Side-chain swaps in a minibinder against a group 1 truncated hemoglobin

The target, a group 1 truncated hemoglobin from Bailinhaonella thermotolerans, has this sequence: MDLSVYERLGGSYTLARVIPHFYVRLLTDSALAGRLRGVDVGRLACRQLEFLGALMGGPPMGRDVDLAGAHRRLGITDGDFDRAVAHLAESLRAHGATAEEAEVVVECVGLFRDQIVSAPVDTA

The starting design is a 73-residue minibinder: SDDEAVNRTFRRLVEGVREGAEDLEELVAEAEDALKFIKEAARKDPTENKNMLILLLEVALPEARRVVRRQKQ

Co-folded model of the target and the binder:
Amino acid sequence: MDLSVYERLGGSYTLARVIPHFYVRLLTDSALAGRLRGVDVGRLACRQLEFLGALMGGPPMGRDVDLAGAHRRLGITDGDFDRAVAHLAESLRAHGATAEEAEVVVECVGLFRDQIVSAPVDTA
Amino acid sequence: SDDEAVNRTFRRLVEGVREGAEDLEELVAEAEDALKFIKEAARKDPTENKNMLILLLEVALPEARRVVRRQKQ
Repeated sequence: MDLSVYERLGGSYTLARVIPHFYVRLLTDSALAGRLRGVDVGRLACRQLEFLGALMGGPPMGRDVDLAGAHRRLGITDGDFDRAVAHLAESLRAHGATAEEAEVVVECVGLFRDQIVSAPVDTA
Repeated sequence: SDDEAVNRTFRRLVEGVREGAEDLEELVAEAEDALKFIKEAARKDPTENKNMLILLLEVALPEARRVVRRQKQ
């Protein structure tokens, strides 16, 4: 029987440490912090916890997720997205994920890039 | 609301860390008070948001304290 990444890392207990670590990294990164101006970080982090848990093979989300709506006002570029998922990978590894597990999670998050990136001003 | 006030305090703390704010020690003290406050509020009315704010502060405060110590060296 194969355990999901979610189960191997310790489930909700581990994610409850990964997610706040990830957001503190984002908010202390001067290249990204402005994208989160005015955001209710606690609420966003709760939604991110549910989303990431489901991606990692944990419980399905208890509600529909509107990723585009949740990120529409943030102005996230492709470069911002890449930088953010690098922080996520580091937070996962800091909490027990192998490099391979972190890569799988980041790749899964990457499938949602087009719903998260909303600022095409970088395209000319 | 209590959650909004704590969220603002958390954000000022992390902004202070990012910028190396001169008043970071004051922001740490405010965040420590906010953490005590939201823990008590969560005991009376536990919500996902209050629990997340506790965790965010618990991650940010050690880093902020380390920066304060460096500023004093």

The site is mostly helical. Target P20, V24, L27 and V41 offer a nonpolar surface, bordered by exposed backbone around L36 to V39 and by the charged R47 and E50. The binder meets it with helices 1 and 3. All structures here are modeled, and every effect on binding is a prediction drawn from them.

Round 1 makes N7→Q in helix 1, and predicted affinity is essentially unchanged. Binder N7 only grazes the target from V39 to G42, whereas the longer glutamine rests against D40 and V41 and hydrogen-bonds to the backbone of V41 and G42. These contacts bring no evident benefit, and the starting design remains the current lead.

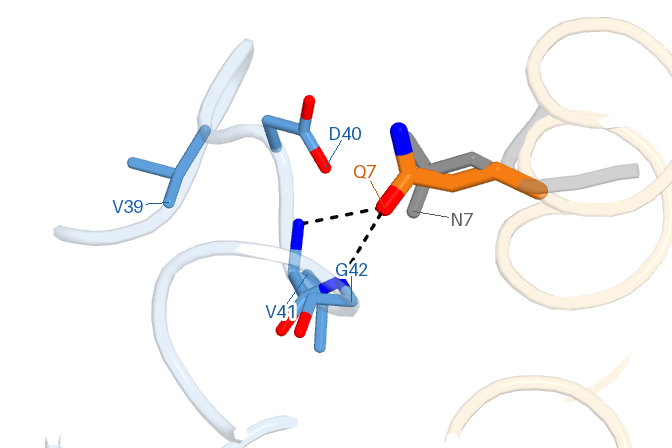
N7→Q beside target V39 to G42, with the old side chain gray, the new one orange and target residues blue. Each close-up shows one of several predicted models, with close polar atoms joined by dashes; the discussion ignores those that don't recur across predictions.

In round 2, N7→Y/F10→L, both in helix 1, is predicted to destabilize the complex greatly. Binder F10 lies against target V24, L27 and V41 in the lead, but the variant cannot be placed reliably. Leucine may underfill that patch, or tyrosine may crowd the neighboring loop.

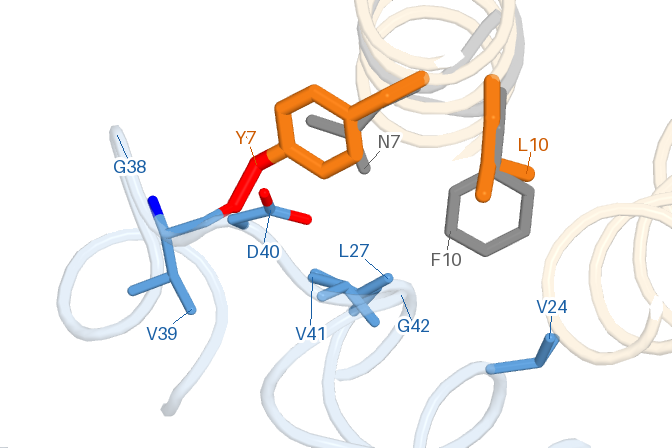
N7→Y/F10→L with target V24, L27 and G38 to G42.

Round 3 tests R18→Q in helix 1, which is much less likely to bind, by the model. The arginine hydrogen-bonds to the backbone of target L27 and lies along T28, S30 and A33. Glutamine keeps only T28 and S30, suggesting that arginine's reach and hydrogen bond matter here.

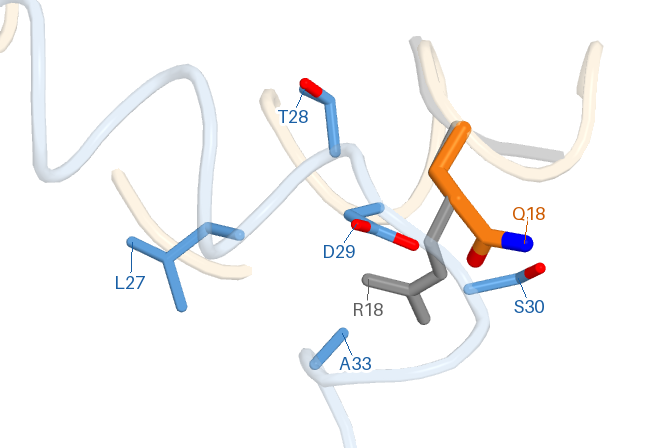
R18→Q with target L27 to S30 and A33.

With V59→L/A60→V in helix 3, round 4 sees predicted affinity decrease sharply. Binder V59 normally touches target P20, H21 and V24, and A60 also meets V24. No dependable pose emerges for the variant, perhaps because one or both larger side chains hold the helix away from the target.

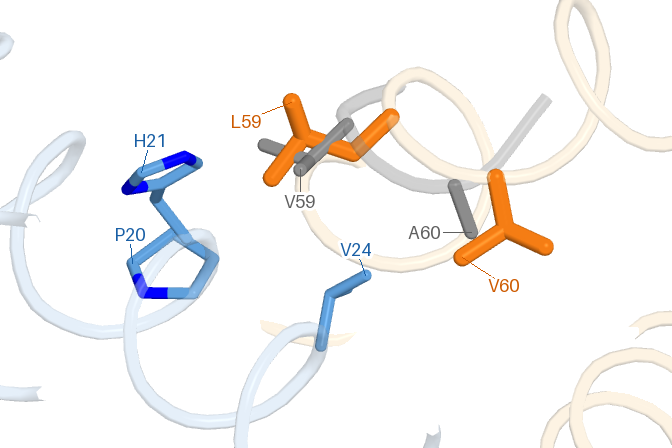
V59→L/A60→V with target P20, H21 and V24.

Round 5 combines R18→E in helix 1 with A60→E in helix 3 and is predicted to destabilize the complex severely. The pose is uncertain, but glutamate cannot donate arginine's hydrogen bond to the target L27 backbone, and at binder position 60 it would bring a charge against nonpolar V24. Either swap could be responsible.

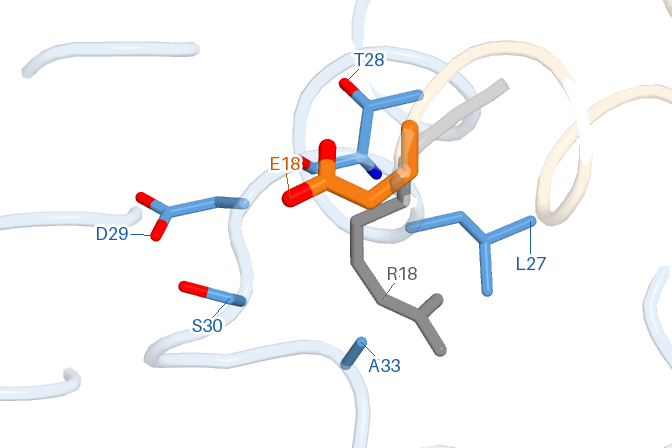
R18→E with target L27 to S30 and A33.

In round 6, V14→T in helix 1 is predicted to stabilize the complex. Threonine is close to valine in shape, with a hydroxyl replacing a methyl, and keeps the contact with target L27. Nearby, binder R11 gains contacts with target L27 and V41, so the benefit may come indirectly through that arginine. This variant becomes the current lead.

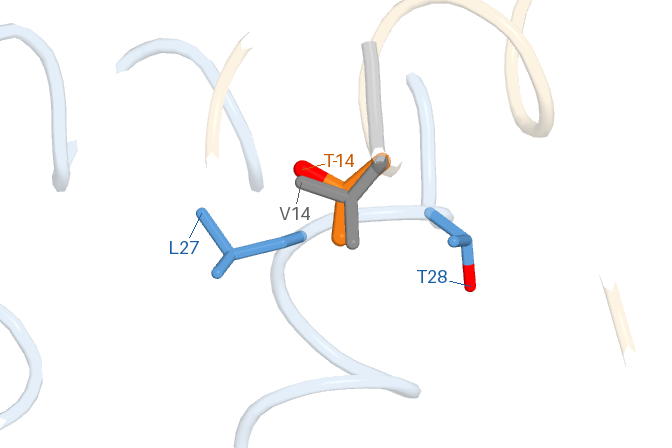
V14→T with target L27 and T28.

Round 7 introduces E48→A/A60→L in helix 3, and predicted affinity decreases steeply. Binder E48 rests on target C46, near the like-charged E50; alanine removes that possible repulsion but hardly reaches C46. Leucine still meets target V24. Lost packing at 48 and added bulk at 60 are both plausible causes.

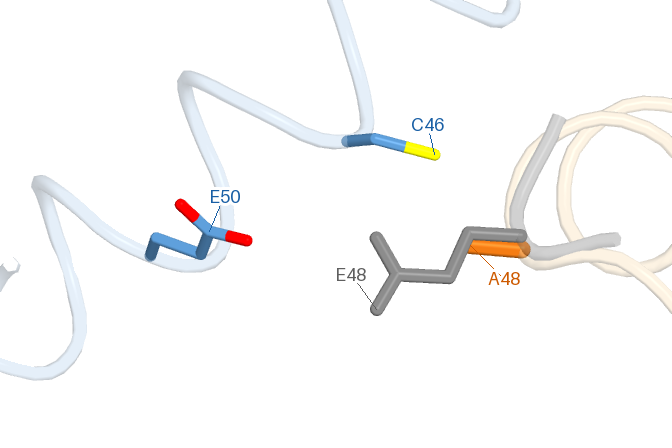
E48→A with target C46 and E50.

The round 8 swap, F10→M in helix 1, makes the design far less likely to bind, by the model. Methionine retains target L27 and V41 but loses V24, and a new contact between binder N7 and target D40 does not compensate. A broad, rigid ring apparently covers this patch better than a flexible chain.

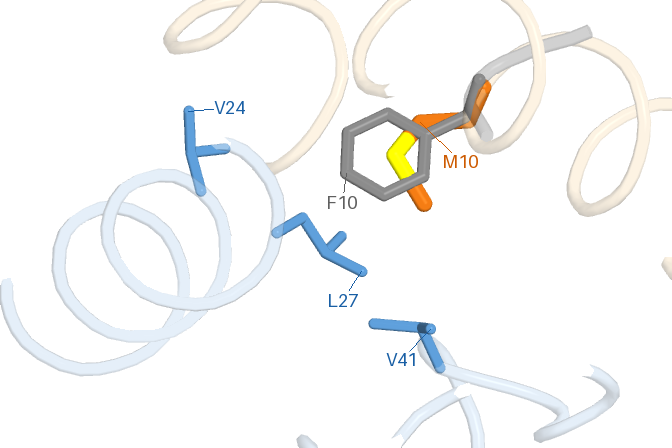
F10→M with target V24, L27 and V41.

Round 9 pairs N7→Q in helix 1 with L56→I in helix 3, and a large decrease in predicted affinity follows. Binder L56 sits against target P20 and V41 in the lead, while the variant has no trustworthy pose. Since N7→Q alone was neutral in the starting design, suspicion falls on isoleucine, whose branch near the backbone may fit poorly.

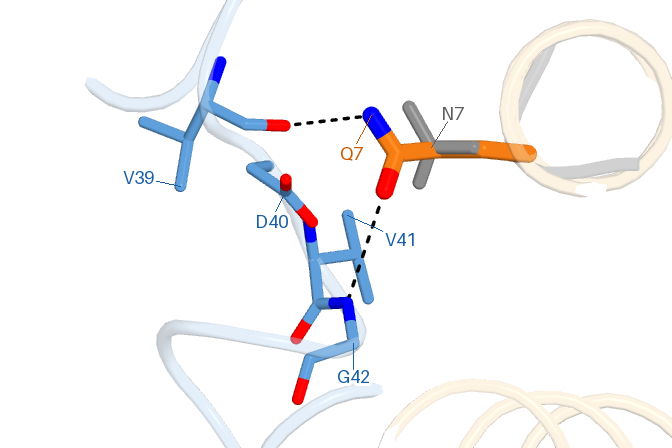
N7→Q with target V39 to G42.

For round 10, D33→A in helix 2 accompanies L55→N in helix 3, and predicted affinity increases. Binder position 33 has no lasting target contact in either form, though alanine may favor its helix. Binder L55 lies on target A16 and P20; asparagine keeps P20 and hydrogen-bonds to the A16 backbone. That bond is a plausible source of the gain, but neither swap is tested alone. Both enter the current lead.

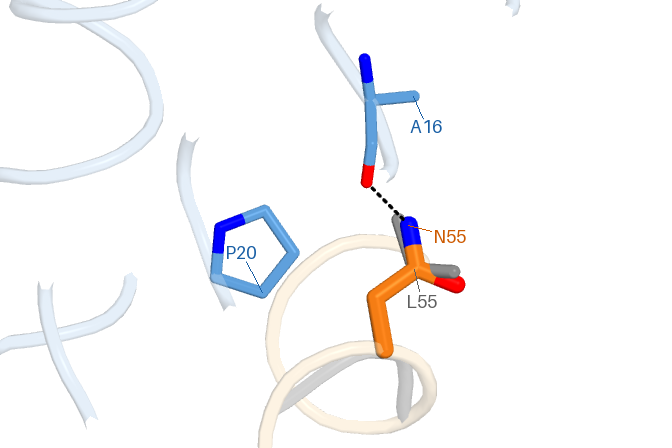
L55→N with target A16 and P20.

Round 11, V17→I in helix 1 with V59→A in helix 3, leaves the design about as likely to bind, by the model. Isoleucine meets target T28 as valine does. Alanine keeps target P20 but gives up H21 and V24, which suggests those contacts are dispensable. The lead is unchanged.

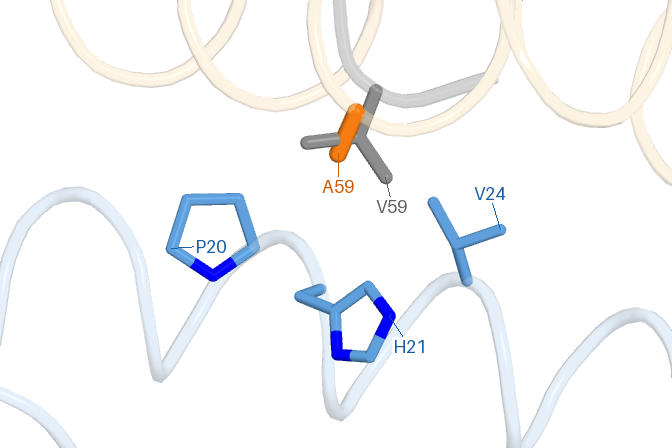
V59→A with target P20, H21 and V24.

In round 12, R11→Q/T14→V in helix 1 is predicted to destabilize the complex. Glutamine preserves arginine's hydrogen bond to the target V39 backbone but loses the bond to L36 and the packing against L27 and V41. Valine still touches target L27, and binder M52 picks up target I19. Because T14→V undoes an earlier gain, the decline cannot be assigned to R11→Q alone.

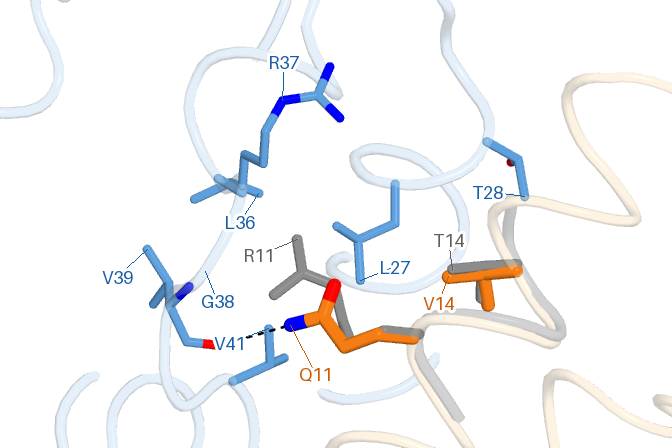
R11→Q/T14→V with target L27, T28, L36 to V39 and V41.

Round 13 makes F10→R in helix 1 and N49→Q in helix 3, and predicted affinity decreases drastically. The model finds no convincing arrangement. Arginine would put a charge among target V24, L27 and V41, while the longer glutamine might disturb the hydrogen bond from binder N49 to the target R43 backbone.

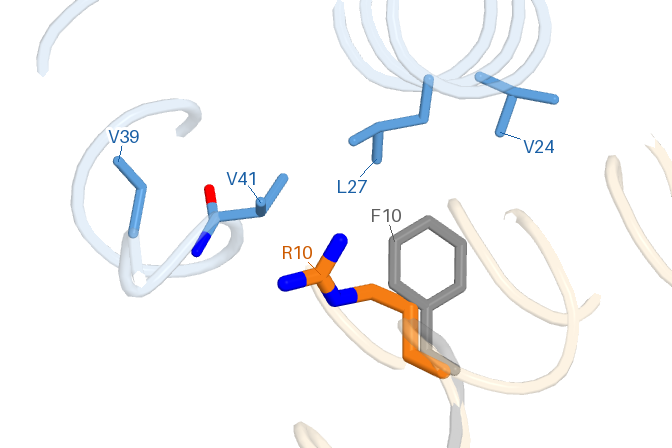
F10→R, with the variant laid onto the earlier design's pose, beside target V24, L27, V39 and V41.

Round 14 tries V17→I alone in helix 1, with no appreciable change in predicted affinity. Both residues contact target T28, so the extra carbon seems to be accommodated without adding anything. This also suggests that V59→A was close to neutral in round 11. The lead keeps V17.

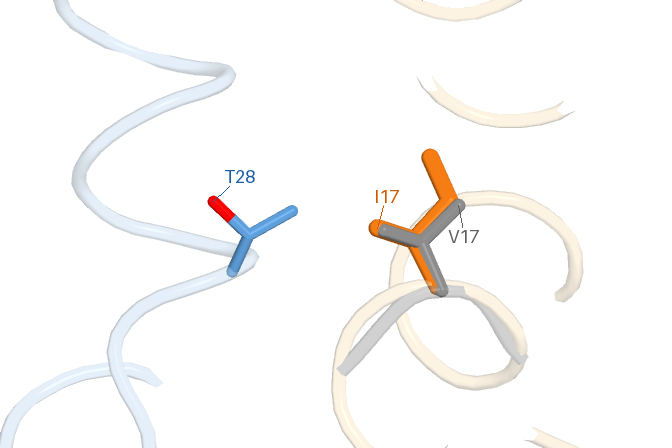
V17→I with target T28.

In round 15, the helix 3 pair E48→Y/A60→I is much less likely to bind, by the model. Binder E48 touches target C46 and forms a salt bridge with R47, whereas tyrosine finds no steady partner. Isoleucine still meets target V24, but binder N49 loses its bond to target R43, and binder M52 loses target G42. Either swap may have shifted the helix.

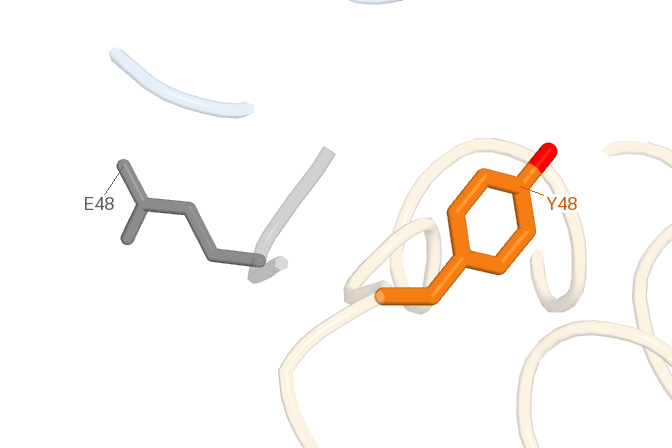
E48→Y, with the old binder laid onto the new pose and no target residue close enough to draw.

Round 16 makes E19→L in helix 1, and predicted affinity holds roughly level. Neither side chain stays in contact with the target. The distant salt bridge between binder E48 and target R47 disappears without evident cost, and the swap is not carried forward.

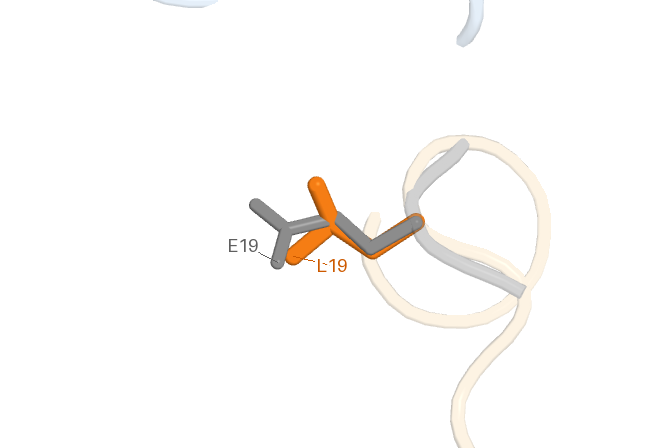
E19→L, with no target residue close enough to draw.

The best design is the round 10 lead, carrying V14→T/D33→A/L55→N. Its interface is modeled with confidence, and its predicted affinity is far above that of the start. Its sequence is: SDDEAVNRTFRRLTEGVREGAEDLEELVAEAEAALKFIKEAARKDPTENKNMLINLLEVALPEARRVVRRQKQ

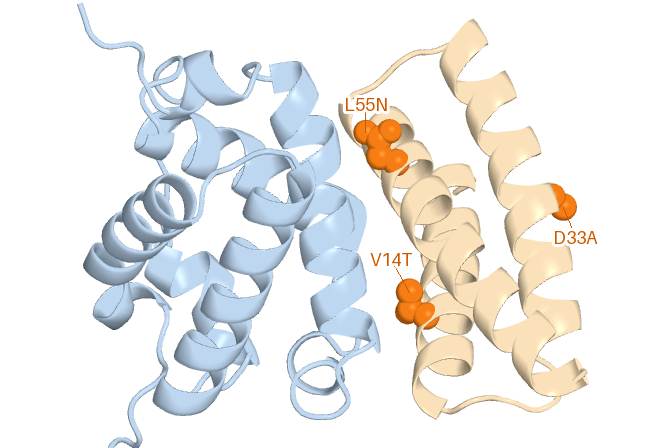
The final complex, with the target pale blue, the binder pale orange and side chains that differ from the start as orange spheres.

For this target, the predictions favor a nonpolar center bordered by hydrogen bonds to the target backbone. In helix 1, they favor aromatic F10 over target V24, L27 and V41, long R18 reaching the L27 backbone, and T14 beside L27. Binder R11, bonding to target L36 and V39, also appears worth keeping. In helix 3, the favored design has nonpolar M52 and L56 against target P20, small A60 against V24, and the amides of N49 and N55 at the backbone of R43 and A16. Binder E48 lies by target C46, though its salt bridge seems dispensable. M52 is never varied, and the evidence for the other helix 3 positions, as for R11, comes from paired swaps.

Binder positions 17 and 19 tolerate the swaps tried, as does 7 with glutamine and, apparently, 59 with alanine. The predictions argue against replacing the ring at 10 or shortening R18. More tentatively, they disfavor isoleucine at 56 and anything larger than alanine at 60, where every variant tried is predicted to bind far more weakly, though always alongside a second swap.